# Antibody changes against a Rhodanobacteraceae phosphatase-like protein

The target was the beta-lactamase hydrolase-like protein phosphatase-like domain-containing protein from Rhodanobacteraceae.

Target sequence, possibly a single domain: MNAYLPHQCCPENRLFCGGQPDEAQLADFAAAHPGGCVINLRPASETGDWDEAAVAKRLGLAYASVPVAGPQDLTQANAAAFARALEAHRGSPMLIHCATGQRVGALLALKAAWVDGCGTADALVAGRSGGLTALEPQVLDLLSRR

Starting antibody Fv, numbered sequentially along each chain: VH: QVQLQESGPGLVKPSETLSLTCTVSGGSISSRDYRWGWIRQPPGKGLEWIGSISYSGGKYYNPSLKSRVTISVDTSKNQFSLKMNSMTAADTAVYYCARVLRYIVRGGRLYNLNAFDYWGQGTLVTVSS VL: QSALTQPPSVSGAPGQRVAISCTGSSAIFEGNGGVHWYQQLPRTAPKLLIYGDDERPSGVPDRFSGSQSGTSASLVITGLQPEDEADYFCQSLDAWNAYGVFGTGTKVTVL

Here is the predicted structure of the unmutated complex.
Amino acid sequence: MNAYLPHQCCPENRLFCGGQPDEAQLADFAAAHPGGCVINLRPASETGDWDEAAVAKRLGLAYASVPVAGPQDLTQANAAAFARALEAHRGSPMLIHCATGQRVGALLALKAAWVDGCGTADALVAGRSGGLTALEPQVLDLLSRR
Amino acid sequence: QVQLQESGPGLVKPSETLSLTCTVSGGSISSRDYRWGWIRQPPGKGLEWIGSISYSGGKYYNPSLKSRVTISVDTSKNQFSLKMNSMTAADTAVYYCARVLRYIVRGGRLYNLNAFDYWGQGTLVTVSS
Amino acid sequence: QSALTQPPSVSGAPGQRVAISCTGSSAIFEGNGGVHWYQQLPRTAPKLLIYGDDERPSGVPDRFSGSQSGTSASLVITGLQPEDEADYFCQSLDAWNAYGVFGTGTKVTVL
């Protein structure tokens, strides 16, 4: 299977986590995974005039946005919004991305802890399975406060 | 061998918009293997990445500059461009365009590399009234 | 964004070894394709010297080598030659935005 994302991790079957794809990579995903969904964690201000939602629509992909601009957006509300986006597309192939993949890993960890009720160790395992590396110290700090 | 050449005005008035173009020869701007970037260097100082773009999407901007920077591609001319509005004296610098190696494969995995493997000669842009 | 810190200058006699450090945070050094190094001769554009921590582009002499460990990277020049007198910059990616963060630069002087 070709990689659809830079820094791609597959924590579950048909769940692809990583950094920013281009249109050709989105097209590859759409062709291999009909009925797939894109979940984008980059705020629109981060990408300028790149309209990923329009690209996804043209390719027949469902599209959701859970914007995380910086550490201030690693919140219980956004972990819950991320969880709702995952549940809304349960059973579909999913391509979840930010710029580097680190925010995806971070939200997977925070969802595991704050939404699913996992302990810190299991939450970090969930994050790492989605590609969490560079942002792990920030996630650990957040989990130690709760 | 790919070559990059910057073109545009060498003098810009304060508060106005800088518009630079980079012409790519010896290779296609539409390659999936590359991004196209802008870097600047104030006289006697270090390098600062402005931003980059791939032909088919995926734009990256320096967060400190993103509110006033637009990078675009014109495939019919094999060119990419930089617009930077609200110029000030602090923006006086040599501006470089460069080709970006996007990815490296290590252990069967794809990683962002984002190395600048070919650079233009640079063009000095002075911001003065 | 976080700067990559380099010593402002290093010097050596012809034939000697010099090393240039590049130090940053884990947010810059993890989850990416590695650290890159550029040589900038006076009044010229930078040239890619090392990429991905330790890879040399075709045409770069093997007296240039790179390494990375933890939150630090190093460029080593062995057999220092007069033409190596230049500014050297490291570069890596920001973990949040995937843009290039350049080091502060090091001037190498050949005595």
């Amino acid at each position: 299977m070709n990689a659809y994302l830079p820094h791609q991790c597959c924590p579950e079957n048909r769940l692809f986590c990583g950094g920013q794809p281009d249109e050709a990579q989105l097209a590859d995903f759409a062709a291999a995974h009909p009925g797939g969904c894109v979940i984008n964690l980059r705020p629109a201000s981060e990408t300028g005039d790149w309209d990923e939602a329009a690209v996804a629509k043209r390719l027949g992909l469902a599209y959701a946005s859970v914007p995380v601009a910086g550490p201030q957006d690693l919140t219980q509300a956004n972990a819950a919004a991320f969880a709702r986006a995952l549940e809304a597309h349960r059973g579909s192939p999913m391509l979840i991305h930010c710029a580097t993949g680190q925010r995806v890993g971070a939200l997977l960890a925070l969802k595991a802890a704050w939404v699913d009720g996992c302990g810190t160790a299991d939450a970090l395992v969930a994050g790492r399975s989605g590609g969490l590396t560079a942002l792990e110290p920030q996630v650990l700090d957040l989990l130690s406060r709760r | 061998q790919v070559q990059l050449q910057e073109s545009g005005p060498g003098l810009v008035k304060p508060s106005e918009t800088l518009s630079l173009t980079c012409t790519v020869s010896g290779g296609s701007i539409s390659s999936r293997d590359y991004r196209w970037g802008w870097i600047r260097q104030p006289p006697g100082k270090g390098l600062e990445w402005i931003g980059s773009i791939s032909y088919s999407g995926g734009k990256y901007y320096n967060p400190s500059l993103k509110s006033r920077v637009t990078i675009s591609v014109d495939t019919s001319k094999n060119q990419f461009s930089l617009k930077m509005n609200s110029m000030t004296a602090a923006d006086t610098a040599v501006y470089y365009c460069a080709r970006v190696l996007r990815y490296i494969v290590r252990g069967g995995r794809l990683y962002n590399l984002n190395a600048f493997d070919y650079w233009g000669q640079g063009t000095l842009v002075t911001v003065s009234s | 964004q976080s700067a990559l810190t380099q010593p402002p200058s290093v010097s050596g006699a012809p034939g000697q070894r010099v090393a240039i450090s590049c130090t940053g945070s884990s947010a810059i050094f993890e989850g990416n394709g590695g650290v890159h190094w550029y040589q900038q001769l006076p009044r010229t554009a930078p040239k890619l010297l090392i990429y991905g921590d330790d890879e040399r582009p075709s045409g770069v002499p093997d007296r240039f080598s790179g390494s990375q460990s933890g939150t630090s990277a190093s460029l080593v020049i062995t057999g220092l030659q007069p033409e190596d007198e230049a500014d050297y910059f490291c570069q890596s990616l920001d973990a949040w935005n995937a843009y290039g963060v350049f080091g502060t630069g090091t001037k190498v002087t050949v005595l």

No measurements entered this account; every structure and every effect on binding was predicted.

## The CDR-H3 and CDR-L3 loops

Heavy-chain Ser56Tyr with Leu110Ser was predicted to bind far more weakly than the starting design, which remained the current lead. In CDR-H3, Leu110 had rested against target Ala3 and Pro6 and made a backbone-to-backbone hydrogen bond with target His7. Ser56, in CDR-H2, had only grazed target Asp22, Glu23 and Trp50. The mutant could not be placed reliably on the target. Losing leucine's nonpolar surface or crowding the interface with tyrosine could have been responsible.

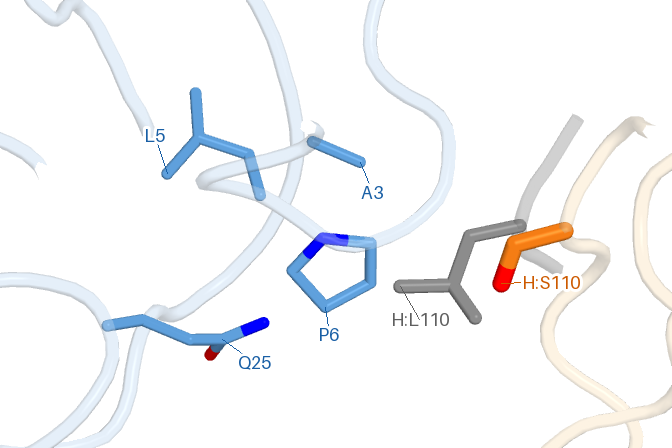
Heavy-chain Leu110Ser, with the old side chain in gray, the new one in orange, and target Ala3, Leu5, Pro6 and Gln25 in blue. Each close-up shows one of several predicted models, with close polar atoms joined by dashes; a bond that most other predictions lack is treated as absent in the text.

Light-chain Asp94Ser was predicted to improve binding, and this mutant became the current lead. The CDR-L3 residue only brushed target Thr100 before and after, so its own contacts did not explain the gain. Elsewhere, heavy-chain Arg32 moved its salt bridge from target Asp28 to Asp22, and light-chain Asn97 settled against target Glu46. Heavy-chain Tyr60 and light-chain Ala98 eased away from target Gln20 and Ala99, respectively. A small, uncharged side chain may have let the loop sit more favorably.

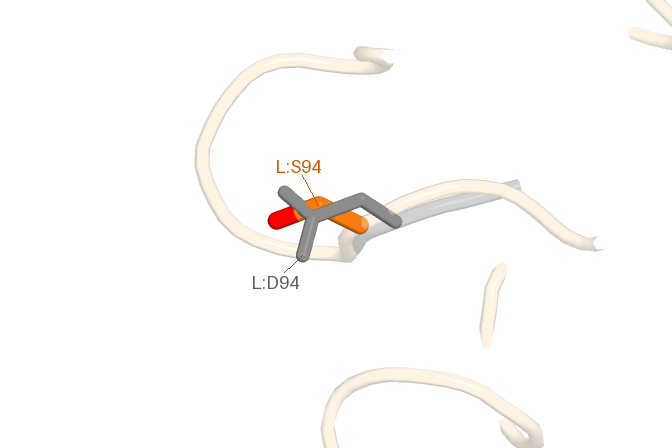
Light-chain Asp94Ser, with no target residue near enough to be drawn.

With heavy-chain Arg102Ser and light-chain Ser26Val and Trp96Gly, predicted affinity fell steeply, and the changes were dropped. Arg102 had formed a salt bridge with target Asp22, while Ser26 had lain at the fringe. Trp96 had nestled among target Gly70, Pro71, Leu74, Arg103 and Leu135, and glycine offered nothing to fill that largely nonpolar patch. No dependable complex emerged. Loss of the indole ring or the charge pair was a likely cause, though neither was tested alone.

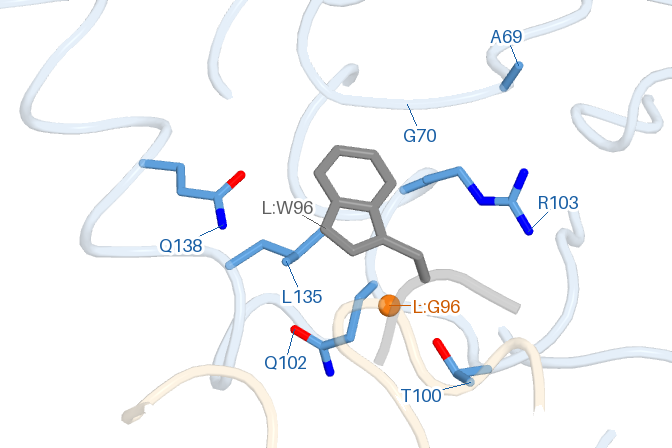
Light-chain Trp96Gly, overlaid on the earlier pose, among target residues including Gly70, Arg103 and Leu135.

## CDR-H2 and the contacts at target His7 and Gln8

Heavy-chain Gly58Ser plus light-chain Ser94Thr was expected to hurt binding severely, leaving the current lead in place. The original residues had made only glancing contact, Gly58 with target Trp50 and Ser94 with target Thr100, and the mutant's position on the target was uncertain. These contacts did not account for so large an effect. One site or both may have had little tolerance for extra bulk or altered backbone preferences.

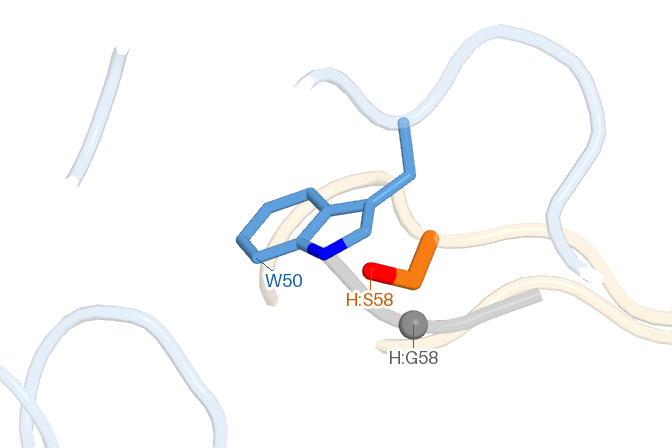
Heavy-chain Gly58Ser beside target Trp50, overlaid on the earlier pose.

Computed binding went down sharply with heavy-chain Tyr60Lys and Arg109Asn, and neither was kept. Tyr60 had skimmed target Gln20, Arg42 and Ala99, and Arg109 had hydrogen-bonded to the backbone of target Gln8. The mutant gave no trustworthy arrangement to inspect. Asparagine may have been too short to reach that backbone, or lysine may have been repelled by target Arg42.

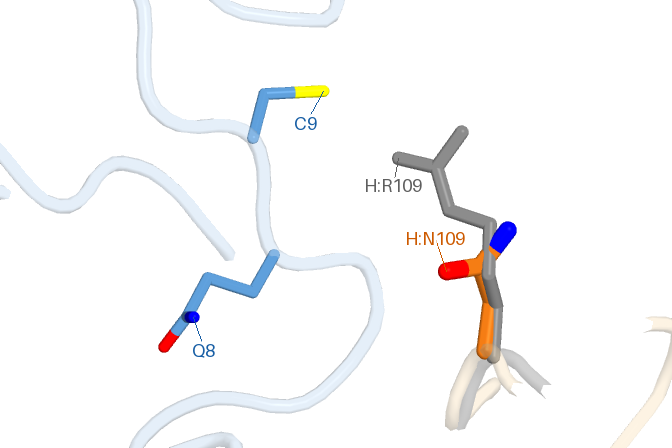
Heavy-chain Arg109Asn with target Gln8 and Cys9.

Heavy-chain Tyr111Pro, combined with light-chain Glu30Gln and Glu55Asn, was predicted to impair binding greatly and was set aside. Proline kept only a trace of tyrosine's packing against target His7. Heavy-chain Tyr103 also lost its hold on target Pro6 and Gln25, and heavy-chain Arg102 its packing against target Asp22, suggesting that proline had distorted CDR-H3. In the light chain, Gln30 still lay against target Ala134, and position 55 stayed out of steady contact. New contacts, including those of light-chain Asn32 with target His7 and Thr100, did not compensate.

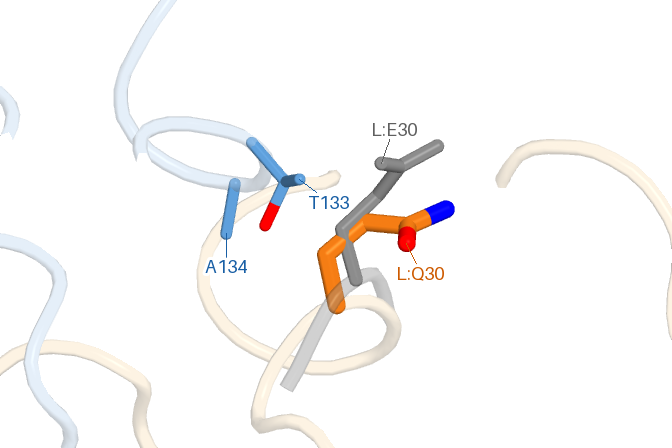
Light-chain Glu30Gln with target Thr133 and Ala134.

## Around target Gln20 and Trp50

Heavy-chain Gly58Ala with light-chain Asn97Gly was predicted to bind much more weakly than the current lead and was discarded. The antibody adopted a different pose. Ala58 lay against target Glu23, whereas glycine had grazed target Trp50, and Gly97 lost asparagine's contact with target Glu46. Removing or adding a glycine alters the shapes open to a loop, so either change could have driven the shift.

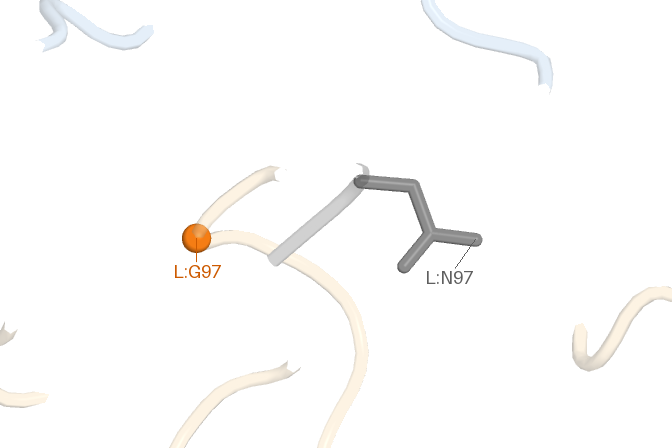
Light-chain Asn97Gly, with the earlier antibody overlaid on the new pose and no target residue near enough to be drawn.

For heavy-chain Gly57Arg, Gly58Phe and Arg109Phe, predicted affinity fell far below that of the current lead, which was retained. Phe58 did pack against target Gln20, Thr47 and Trp50, but Arg57 found no lasting partner. Phe109 could not supply arginine's hydrogen bond to the backbone of target Gln8, and heavy-chain Arg102 lost its packing against target Asp22. The added aromatic contact apparently could not offset these losses or the cost of replacing the flexible glycines.

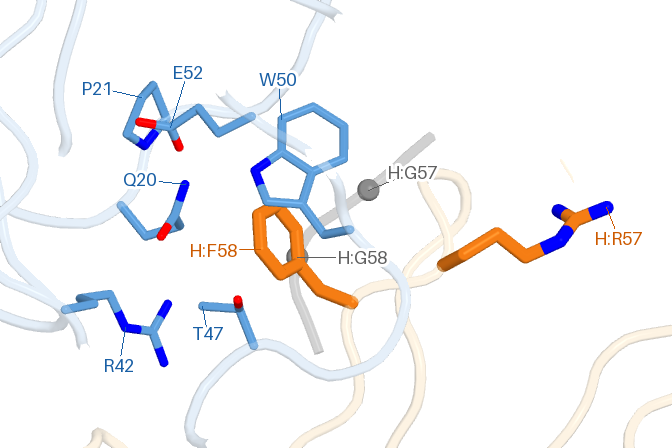
Heavy-chain Gly58Phe and Gly57Arg with target residues including Gln20, Thr47 and Trp50.

Heavy-chain Tyr60Ile and Arg102His, together with light-chain Ser94Lys, were expected to hurt binding badly and went no further. The modelled complex was too uncertain to reveal new contacts. Histidine, shorter than arginine and mostly neutral, was probably a poor partner for target Asp22. Tyr60 and Ser94 had touched the target only lightly, but their replacements might have disturbed the loops.

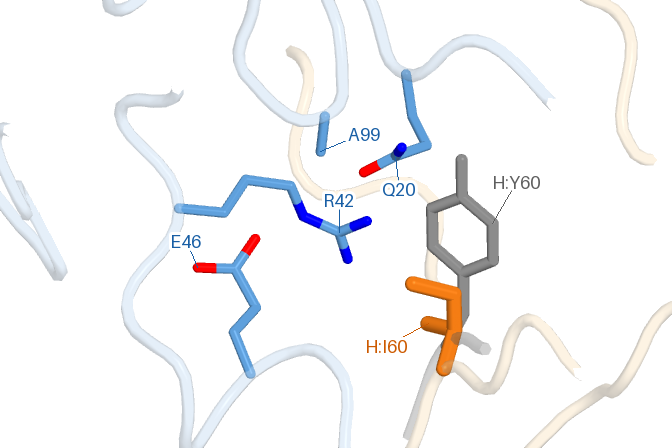
Heavy-chain Tyr60Ile, overlaid on the earlier pose, with target Gln20, Arg42, Glu46 and Ala99.

## The light chain near target Thr100 and Ala134

Light-chain Ser94Thr and Ala95Ile sent computed binding far down and were not adopted. The backbone of Ala95 had hydrogen-bonded to target Thr100, and the mutant had no well-defined placement. Adjacent beta-branched side chains may have pushed that backbone out of position. Ser94Thr had also appeared in an earlier mutant with a large predicted loss, so isoleucine could not be singled out.

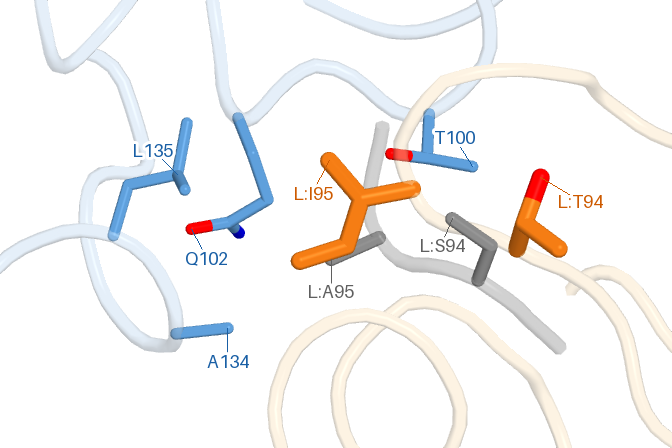
Light-chain Ala95Ile and Ser94Thr with target Thr100, Gln102, Ala134 and Leu135.

With heavy-chain Tyr61Phe and light-chain Glu30Met, predicted affinity rose, and both changes joined the current lead. Phe61 lightly touched target Glu46 and Gly48, where tyrosine had made no steady contact, while Met30 gave up glutamate's packing against target Ala134. Light-chain Phe29 now rested against target His7, and light-chain Ala95 against target Leu135. The benefit may therefore have come indirectly, through better packing by other residues, and could not be assigned to either change.

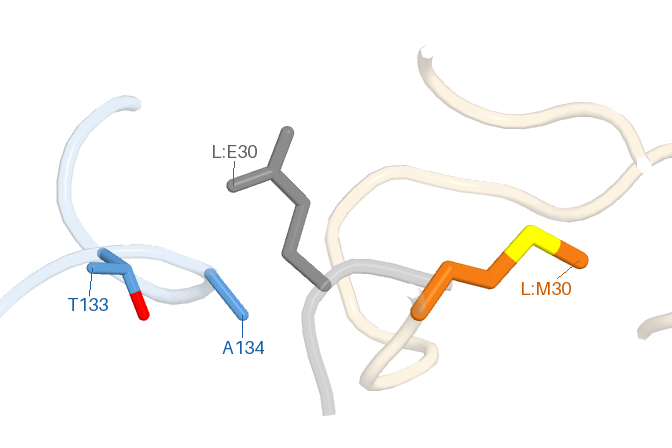
Light-chain Glu30Met with target Thr133 and Ala134.

The pairing of heavy-chain Tyr103Asn and light-chain Ala98Gln was predicted to impair binding heavily, so the current lead stood. Gln98 gained packing against target Ala99 and a hydrogen bond to its backbone. Asn103, however, scarcely reached target Pro6 and lost tyrosine's hydrogen bond to target Gln25. Other losses included the hydrogen bonds from heavy-chain Lys59 to target Arg42 and from heavy-chain Asn112 to target Ala99. Removing the ring probably cost useful packing, and glutamine may have displaced Asn112 from its partner.

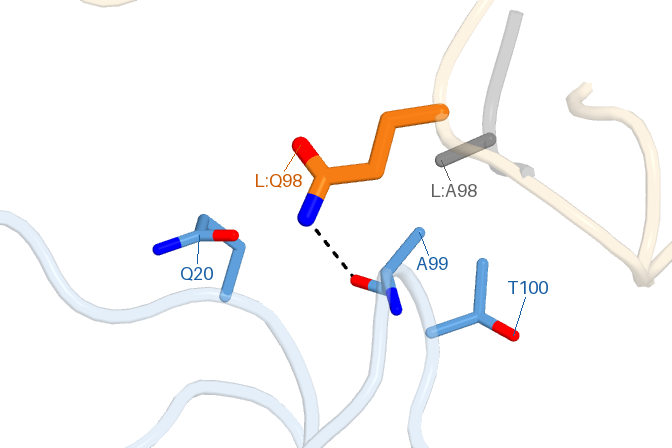
Light-chain Ala98Gln with target Gln20, Ala99 and Thr100.

## The heavy chain near target Thr47 and Gln25

A mutant carrying heavy-chain Arg35Tyr and Lys59Thr and light-chain Asn32Pro was predicted to bind more tightly and became the current lead. Like lysine, Thr59 lay against target Thr47 and hydrogen-bonded through its backbone to target Arg42. It traded the salt bridge with target Asp49 for a hydrogen bond to the backbone of target Thr47. Heavy-chain Tyr103 also gained packing against target Gln25. A short hydroxyl side chain may have suited this target loop better than a long, mobile one. Tyr35 and Pro32, like their predecessors, made no steady target contact, but could have contributed by shaping the antibody's loops.

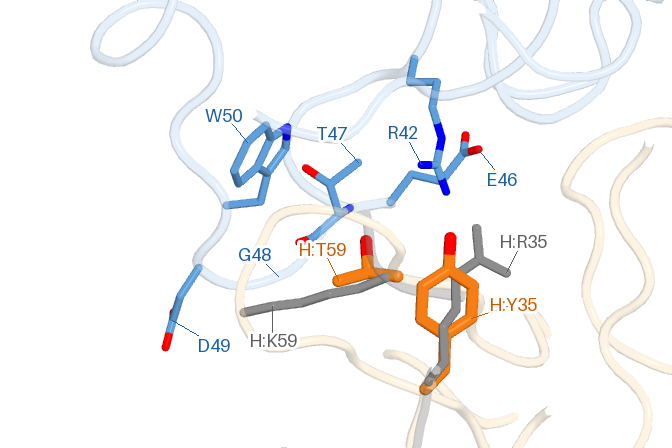
Heavy-chain Lys59Thr and Arg35Tyr with target residues including Arg42, Thr47 and Asp49.

After heavy-chain Tyr103Phe and Arg109Tyr and light-chain Ser94Met, computed binding went down a long way, and the mutant was rejected. Phe103 still covered target Pro6 but, lacking the hydroxyl, lost both hydrogen bonding and packing with target Gln25. Tyr109 merely brushed target Met1 in place of bonding to the backbone of target Gln8, and Met94 remained in slight contact with target Thr100. Heavy-chain Asn112 again lost its bond to target Ala99. The missing hydrogen bonds offered a plausible explanation.

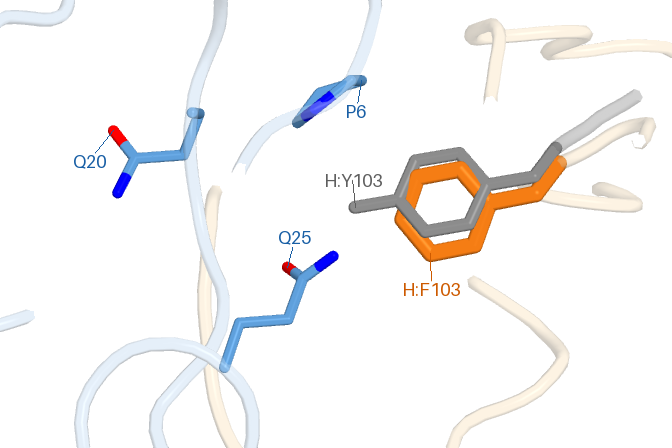
Heavy-chain Tyr103Phe with target Pro6, Gln20 and Gln25.

## The whole interface

The best design carried heavy-chain Arg35Tyr, Lys59Thr and Tyr61Phe and light-chain Glu30Met, Asn32Pro and Asp94Ser. It was predicted to bind far more tightly than the starting design, with a confidently modelled interface.

Final sequence: VH: QVQLQESGPGLVKPSETLSLTCTVSGGSISSRDYYWGWIRQPPGKGLEWIGSISYSGGTYFNPSLKSRVTISVDTSKNQFSLKMNSMTAADTAVYYCARVLRYIVRGGRLYNLNAFDYWGQGTLVTVSS VL: QSALTQPPSVSGAPGQRVAISCTGSSAIFMGPGGVHWYQQLPRTAPKLLIYGDDERPSGVPDRFSGSQSGTSASLVITGLQPEDEADYFCQSLSAWNAYGVFGTGTKVTVL

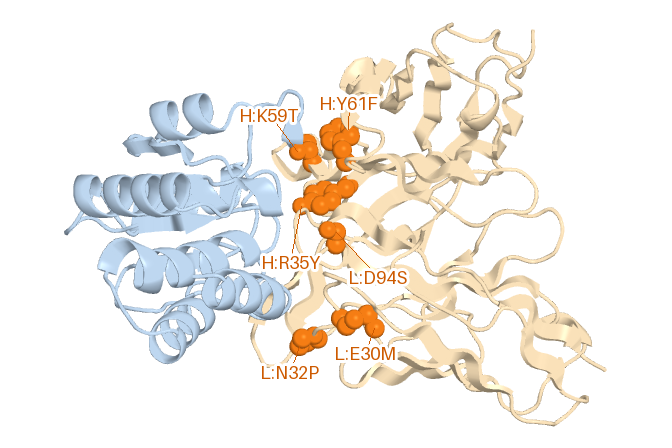
The final complex, with the target in pale blue, the antibody in pale orange, and side chains that differ from the start as orange spheres.

Because only light-chain Asp94Ser was tested alone, most preferences at individual positions were inferred. In the heavy chain, the predictions favored arginines at 32 and 102 facing target Asp22, a tyrosine at 103 bridging target Pro6 and Gln25, and a long hydrogen-bond donor at 109. They also favored retaining heavy-chain Leu110, Tyr111 and Asn112 along target Pro6 and His7, and a short polar residue at heavy-chain 59 beside target Thr47.

In the light chain, the predictions favored a large aromatic residue at 96 for the patch around target Pro71, Leu74 and Leu135, flanked by small residues: serine at 94 and alanines at 95 and 98. They weighed against combinations that enlarged those small residues, replaced heavy-chain Gly58 or Tyr60, put proline at heavy-chain 111, or removed the polar contacts of CDR-H3, even when new contacts formed elsewhere.